Engineer: How does a nanobody grip a site where a tryptophan and small hydrophobic patches lie among arginines and glutamates? That is the problem posed by this DNA methyltransferase from Cellvibrionaceae.

Target sequence: MTLPSSLAPFSQRVITLLQSVPYGRVATYGAIAAAAGSPRAARQVVRLLHACSDKYQLPWHRIVNRDGEIVLSDEASRWRQARLLEAEGVSVDARGRVDLPRFGWQPPG

Starting nanobody: QLQLVESGGGLVQAGGSMRLSCAASRNIIDYIFGWHRQAPGKQRELVAKIRRDRTDYADSVKGRFTISRDNTKNTVYLQMNSLKVEDTAVYYCAAFDIKSAEDYWGQGTQVTVSS

A model of the two together, with the target as the first chain:
């Protein structure tokens, strides 16, 4: 795989930050975007997760919205994300919400 | 491969009760189970989940529905009481193997609540 130099600098920073989210913790799309240098670019973080998670083995299941909610569009994907988190010891309620004070991780920078 | 077969659905009058079963093809002790439903024209939603002895429910069914499991029969149940027309949906059983991170879905069973 020969890709990193062809990625925009923001995308490279996002991928690096996503790869650093610890086991058993979650980060928000907005916090990742802010740490990557563009605090209003949460949608771009979502797009990168969709495009690149399989390619770069990203921990996509550890990323939630600002309210701690799992926001994937179909229930099978929401079920799977919640179950992957629970396998790491992160509690997820029936509404798909994670307790950010307890499980949140703030990316550096 | 884990196979899941739902049964117990059918027609019931509002205010009535019904029990759904989800029979698994192998031992289920290390799985998380969920019941989901999809009403006509709506997105599928999680109704209840169970891991060992811990349960959780959607707000719309709390106090009326009970999820339970019988590990000796490899079966998960959904007891539905005080049924409402709004509970009309196809109900799906889902399982997640904590060890392999694989999930499995049944084919669904229709529940129709008439008033």
């Amino acid at each position: 795989m020969t890709l990193p130099s062809s990625l925009a600098p923001f995308s490279q920073r996002v991928i690096t930050l996503l790869q650093s989210v610890p086991y058993g913790r979650v980060a928000t799309y907005g916090a990742i975007a802010a740490a990557a240098g563009s605090p209003r670019a949460a949608r771009q973080v979502v797009r990168l997760l969709h495009a690149c998670s399989d390619k770069y083995q990203l921990p996509w299941h550890r990323i939630v919205n600002r309210d701690g909610e799992i926001v994937l569009s179909d229930e099978a994907s929401r079920w799977r994300q919640a179950r992957l988190l629970e396998a790491e010891g992160v509690s997820v309620d029936a509404r798909g919400r994670v307790d950010l004070p307890r499980f949140g991780w703030q990316p550096p920078g | 491969q884990l196979q899941l077969v739902e049964s117990g659905g059918g027609l019931v009058q509002a205010g009535g009760s019904m029990r759904l079963s989800c029979a698994a093809s192998r031992n289920i002790i290390d799985y998380i189970f969920g019941w989901h439903r999809q009403a006509p024209g709506k997105q599928r939603e999680l109704v209840a989940k169970i891991r060992r002895d811990r349960t959780d429910y959607a707000d719309s069914v709390k106090g009326r529905f009970t999820i339970s499991r019988d590990n000796t029969k490899n079966t998960v149940y959904l007891q539905m009481n005080s049924l409402k027309v709004e509970d009309t949906a196809v109900y799906y059983c889902a399982a997640f193997d904590i060890k392999s991170a694989e999930d499995y879905w049944g084919q669904g069973t229709q529940v129709t609540v008439s008033s």

Analyst: The structures and binding outcomes here are all predicted rather than measured. Numbering is sequential along each chain, without an antibody scheme. The binder's His36, Leu46, Ala94, Phe96 and Trp105 gather around target Trp79, which sits on a helix. Nearby, binder Lys49, Asp59 and Asp103 form salt bridges with target Glu86, Arg95 and Arg80, respectively.

Engineer: Does a candidate with glutamate in place of Ala94 and serine in place of Asp103, both in CDR3, enhance binding?

Analyst: No, predicted binding falls sharply, and no reliable pose emerges. Glutamate puts a charge where alanine meets target Trp79, while serine gives up the salt bridge to target Arg80. Either could be responsible.

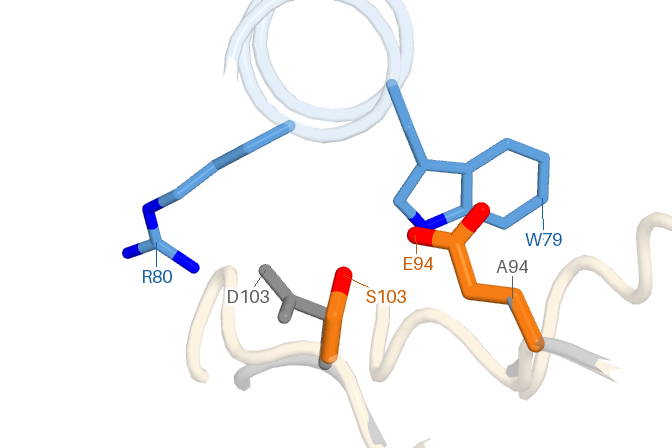
Glutamate in place of binder Ala94 and serine in place of Asp103, overlaid on the earlier pose by target Trp79 and Arg80, with old side chains gray, new ones orange and target residues blue. In every panel, a dashed line is a polar contact in that particular model; the text counts only contacts that most of the models share.

Engineer: Assess whether isoleucine in place of Ala58, in CDR2, damages binding.

Analyst: It doesn't; predicted binding improves. Alanine only grazes the target's Ala94, whereas isoleucine rests against it, so the longer hydrophobic side chain probably closes a gap. This candidate becomes the incumbent, the design that further edits build on.

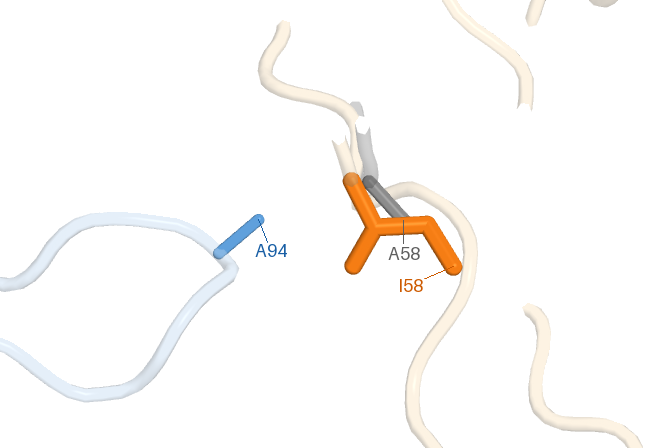
Isoleucine in place of binder Ala58, with target Ala94.

Engineer: True or false: aspartate in place of Phe96, in CDR3, would cost some binding.

Analyst: True, the predicted loss is large, with no dependable pose. Phenylalanine lies against target Trp79, Arg83 and Leu84, and a short, charged side chain presumably cannot cover their nonpolar surfaces.

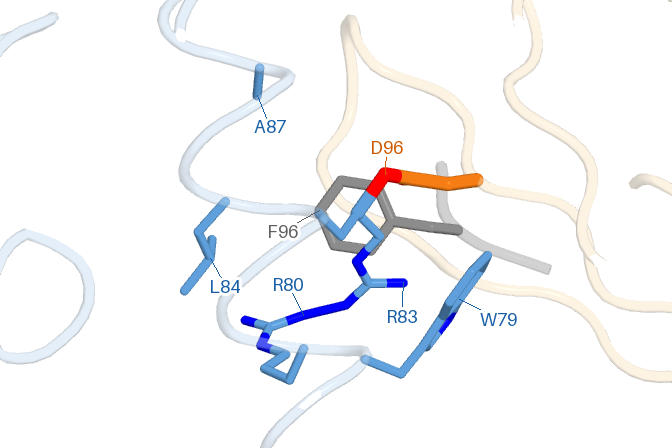
Aspartate in place of binder Phe96, with target Trp79, Arg83 and Leu84.

Engineer: What is the expected affinity change with phenylalanine in place of both Asp56 in CDR2 and Asp103 in CDR3?

Analyst: A large predicted decrease, and the binder's placement becomes uncertain. In the incumbent, Asp56 hydrogen-bonds to the backbone of target Ala94, and Asp103 pairs with target Arg80. Phenylalanine can do neither, though the two effects cannot be separated.

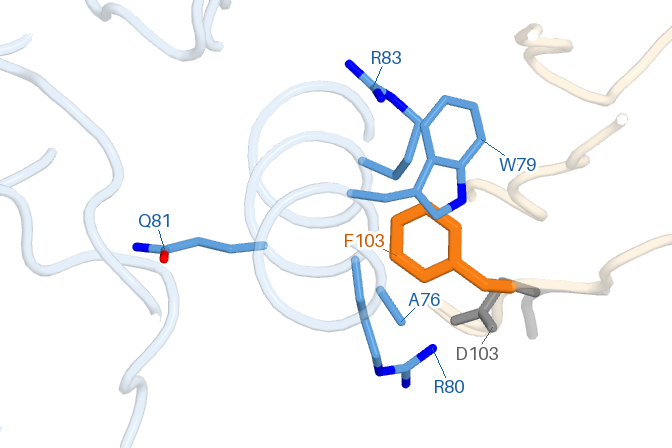
Phenylalanine in place of binder Asp103, overlaid on the earlier pose by target Trp79 and Arg80.

Engineer: Does the binder gain from proline in place of Asp56 together with tyrosine in place of Phe96?

Analyst: No, modelled binding is far weaker, without a convincing pose. Proline may distort the backbone facing target Asp93 and Ala94, or tyrosine's hydroxyl may fit poorly near target Trp79 and Leu84.

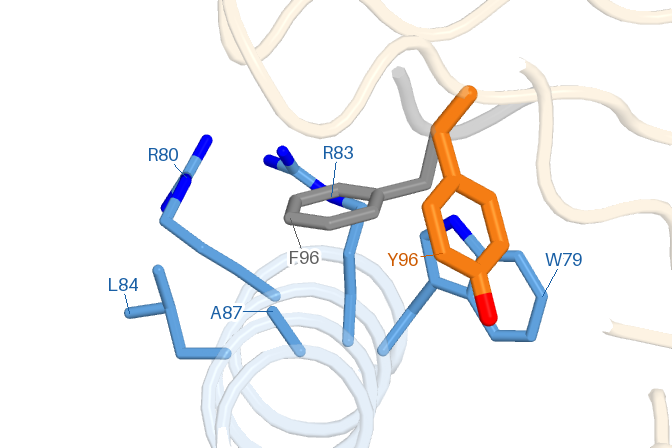
Tyrosine in place of binder Phe96, with target Trp79, Arg83 and Leu84.

Engineer: Assess whether methionine in place of binder Phe96 damages binding.

Analyst: It doesn't; predicted binding is stable. Methionine keeps target Trp79 and Arg83, trading Leu84 for Ala82 and Glu86. Among other shifts, binder Arg51 gains a salt bridge to target Glu86, while binder Ile32 loses target Arg83. A flexible hydrophobic chain seems an adequate substitute, but the incumbent keeps phenylalanine.

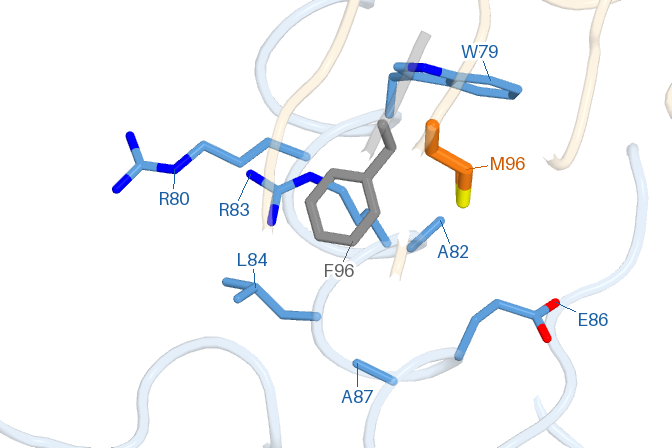
Methionine in place of binder Phe96, with target Trp79, Ala82, Arg83, Leu84 and Glu86.

Engineer: True or false: leucine in place of Phe33, in CDR1, would cost some binding.

Analyst: True, computed binding declines. Both side chains merely brush target Trp79, so the contacts don't explain the loss.

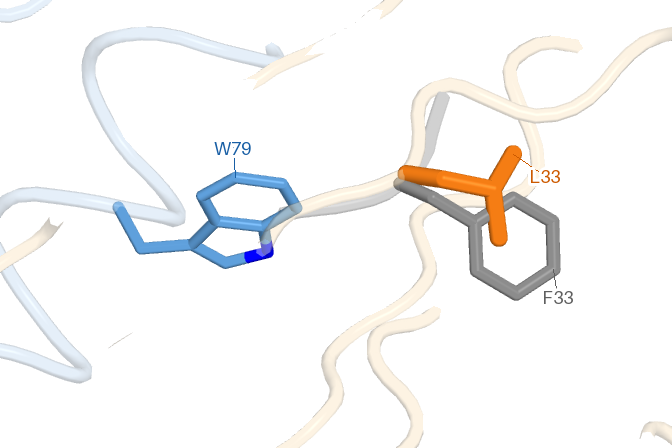
Leucine in place of binder Phe33, with target Trp79.

Engineer: What affinity change is expected for aspartate in place of Glu102, in CDR3?

Analyst: None to speak of is predicted. Both residues are acidic and hardly reach target Arg80, so shortening the chain probably matters little. Glu102 stays in the incumbent.

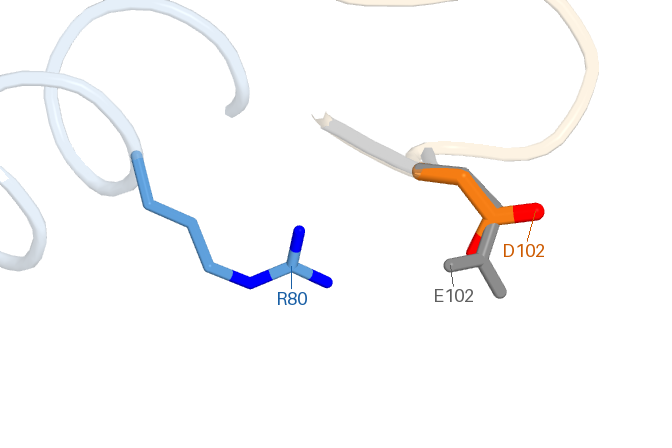
Aspartate in place of binder Glu102, with target Arg80.

Engineer: Does leucine in place of binder Asp56 enhance binding?

Analyst: Yes, it enhances predicted binding. Leucine gives up the hydrogen bond to target Ala94 but still lies against Asp93 and Ala94, and removing a negative charge beside that aspartate may help. Binder Arg51 gains a salt bridge to target Glu86, and binder Lys49 exchanges contacts with target Val92 and Asp93 for Trp79 and Arg83, although binder Leu46 loses target Ala94. Leu56 joins Ile58 in the incumbent.

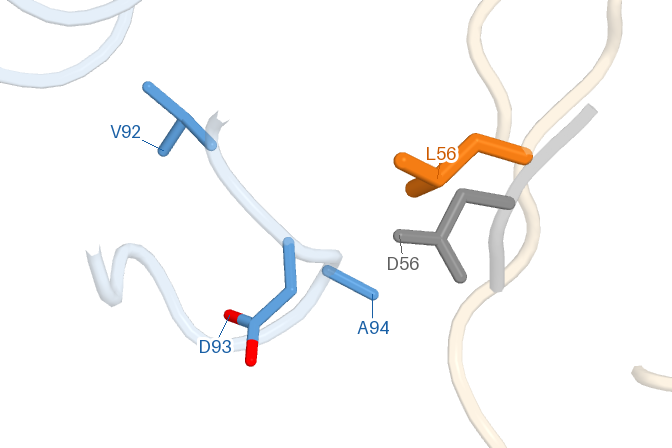
Leucine in place of binder Asp56, with target Val92, Asp93 and Ala94.

Engineer: Assess whether asparagine in place of Arg51, in CDR2, damages binding.

Analyst: It does; predicted binding suffers badly. The salt bridge to target Glu86 disappears, and the shorter, neutral asparagine finds no lasting partner. Binder Ile32 also loses its contact with that glutamate.

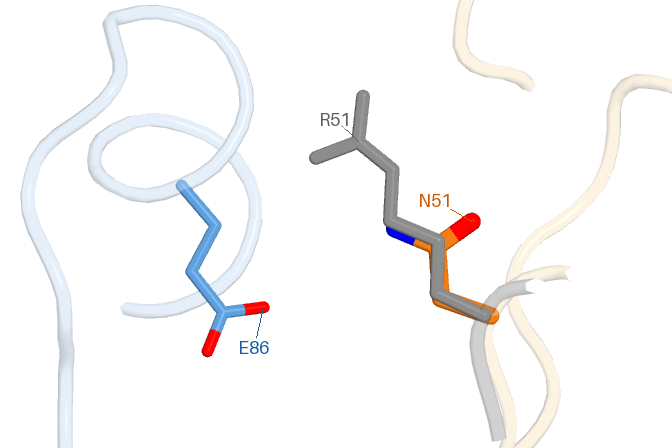
Asparagine in place of binder Arg51, with target Glu86.

Engineer: True or false: valine in place of Ala95, in CDR3, would cost some binding.

Analyst: True, some modelled binding is lost. Either residue only skims target Trp79, leaving the cause unclear. Valine's branching might disturb the base of the loop.

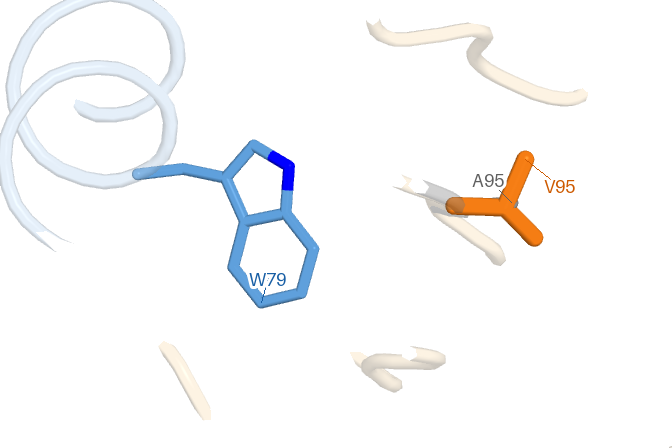
Valine in place of binder Ala95, with target Trp79.

Engineer: What is the expected affinity change for arginine in place of binder Phe33?

Analyst: A steep predicted decrease, with no trustworthy pose. Since phenylalanine scarcely meets target Trp79, it may instead support the binder's own loops, a role that a charged chain would fill poorly.

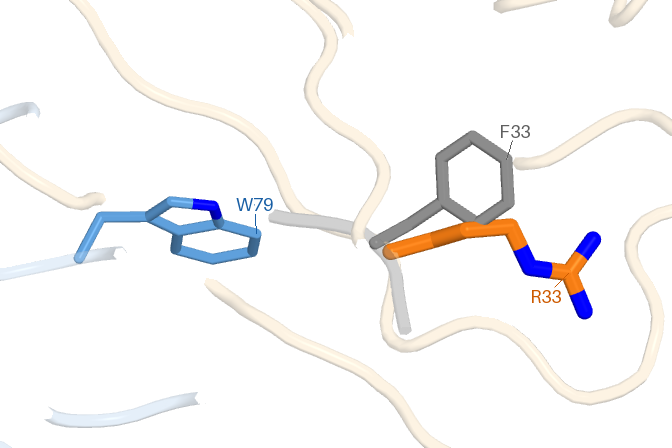
Arginine in place of binder Phe33, with target Trp79.

Engineer: Does tyrosine in place of Lys49, in CDR2, enhance binding?

Analyst: No, it greatly reduces predicted binding and leaves the pose unresolved. Lysine lies along target Trp79 and Arg83 and pairs with Glu86. Tyrosine removes the like charge near Arg83, but losing the salt bridge and adding a bulky ring probably outweigh that relief.

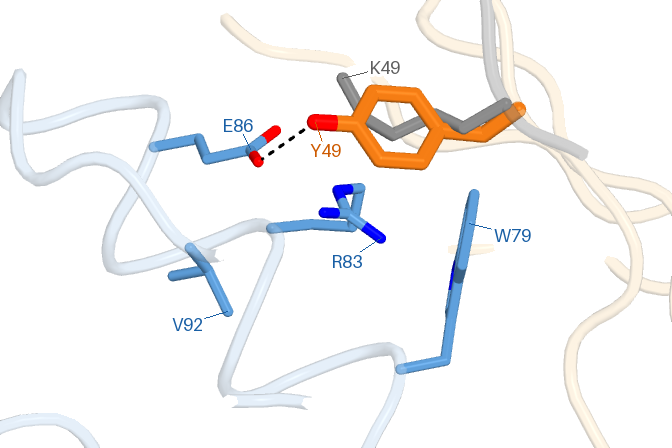
Tyrosine in place of binder Lys49, with target Trp79, Arg83, Glu86 and Val92.

Engineer: Assess whether histidine in place of binder Arg51 damages binding.

Analyst: It does; computed binding drops heavily. Histidine holds no steady contact, and target Glu86 loses both the salt bridge and its contact with binder Ile32. Short and mostly neutral, histidine apparently lacks the reach and charge required.

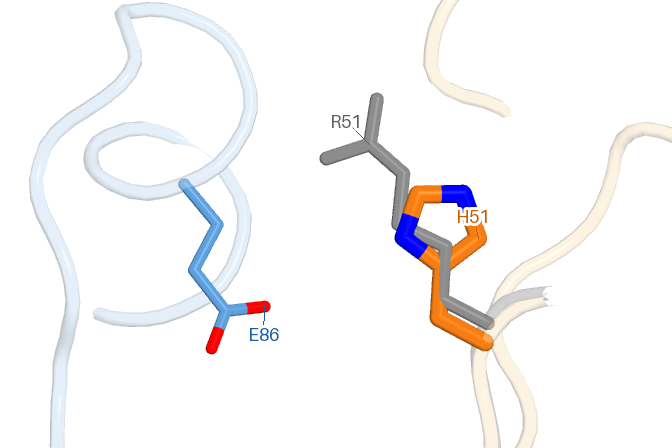
Histidine in place of binder Arg51, with target Glu86.

Engineer: True or false: asparagine in place of Arg51 plus lysine in place of Arg54, both in CDR2, would cost some binding.

Analyst: True, predicted binding is lost, though less than with asparagine alone. Here Asn51 hydrogen-bonds to target Glu86, perhaps partly replacing the salt bridge. Neither residue at binder position 54 steadily engages the target, so lysine's influence appears indirect.

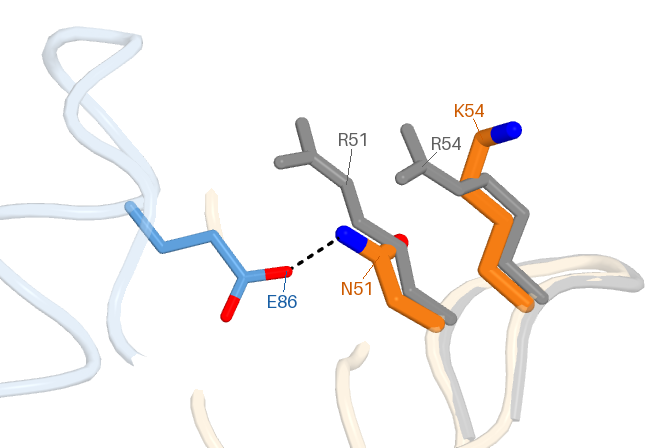
Asparagine in place of binder Arg51 and lysine in place of Arg54, with target Glu86.

Engineer: What affinity change is expected for tyrosine in place of binder Phe33?

Analyst: A decrease is predicted. Contact with target Trp79 stays marginal, but binder Arg51 loses its salt bridge to target Glu86. The added hydroxyl may unsettle neighbouring side chains.

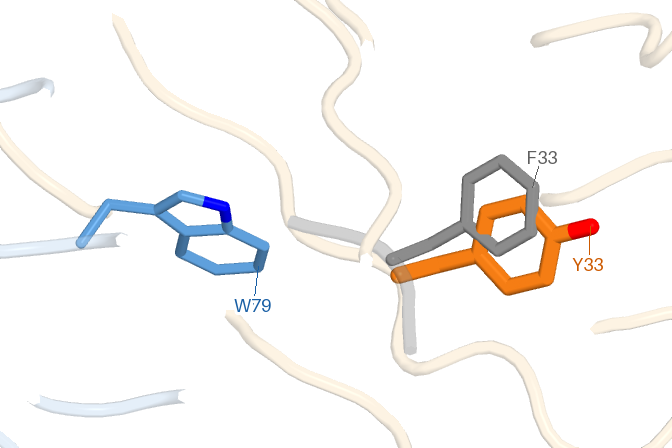
Tyrosine in place of binder Phe33, with target Trp79.

Engineer: Does a candidate with leucine in place of Ile98 and histidine in place of Ala101, both in CDR3, enhance binding?

Analyst: Yes, predicted binding improves. Ile98 has no stable contact in the incumbent, while leucine just reaches target Ala87. Histidine retains alanine's backbone hydrogen bond to target Arg80 and adds packing against Leu84. That extra coverage could help, but neither edit can be credited alone. Both are carried forward.

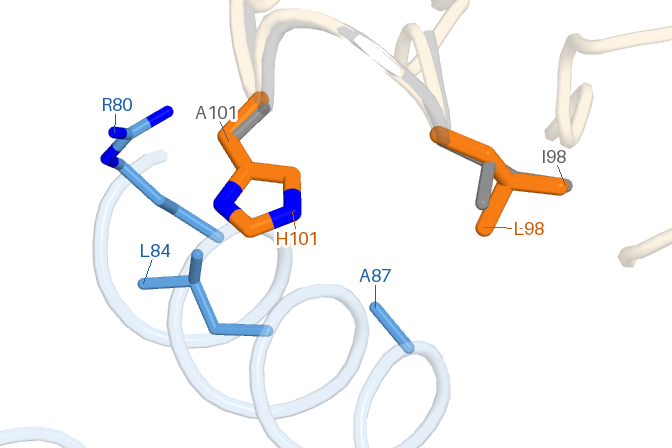
Leucine in place of binder Ile98 and histidine in place of Ala101, with target Arg80, Leu84 and Ala87.

Engineer: Assess whether tryptophan in place of binder Leu56, with glycine in place of Ala95, damages binding.

Analyst: It does; modelled binding suffers severely. Tryptophan keeps target Ala94 but loses Asp93, while glycine, like alanine, hardly meets target Trp79. Binder Arg51 loses its bridge to target Glu86, binder Lys49 its packing on target Arg83, and binder Asp103 a hydrogen bond to target Trp79. Tryptophan's bulk, glycine's flexibility or both could be responsible.

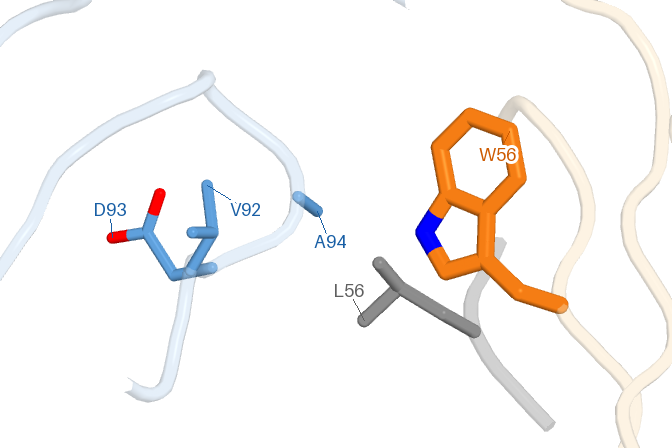
Tryptophan in place of binder Leu56, with target Val92, Asp93 and Ala94.

Engineer: Which design comes out best overall?

Analyst: The incumbent carrying Leu56, Ile58, Leu98 and His101. Its predicted binding is far better than the starting nanobody's, though confidence in the modelled interface is moderate.

Final sequence: QLQLVESGGGLVQAGGSMRLSCAASRNIIDYIFGWHRQAPGKQRELVAKIRRDRTLYIDSVKGRFTISRDNTKNTVYLQMNSLKVEDTAVYYCAAFDLKSHEDYWGQGTQVTVSS

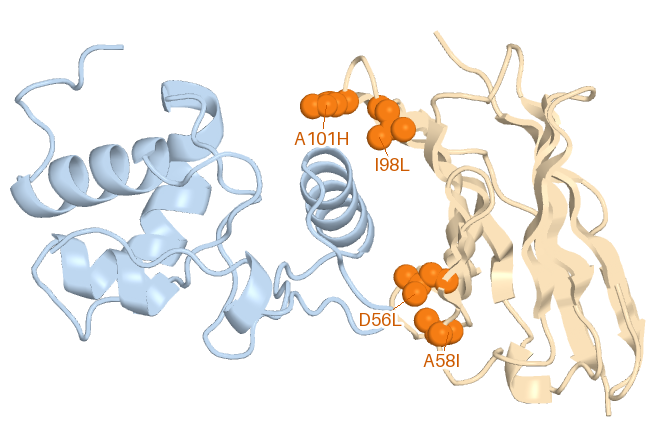
The whole final complex, with the target pale blue, the binder pale orange and side chains that differ from the start as orange spheres.

Engineer: So what does this target want from a binder?

Analyst: The predictions favor a largely hydrophobic cradle for target Trp79, formed by binder His36, Leu46, Ala94, Trp105 and either phenylalanine or methionine at 96. Around it they favor complementary charges: binder Lys49 and Arg51 for target Glu86, binder Asp103 for target Arg80, and binder Asp59 for target Arg95. Hydrogen bonds from the framework hold target Glu75.

They also favor medium aliphatic side chains at binder positions 56 and 58, near the target's Ala94 loop, although Ile58 is not among the final model's main contacts. Binder Leu98 and His101 are favored as a pair, near target Ala87 and Leu84.

They disfavor neutral replacements for binder Lys49 or Arg51, aspartate at 96 and valine at 95. Binder Phe33 is also best left alone: it makes little contact with the target, yet every replacement tried weakens predicted binding.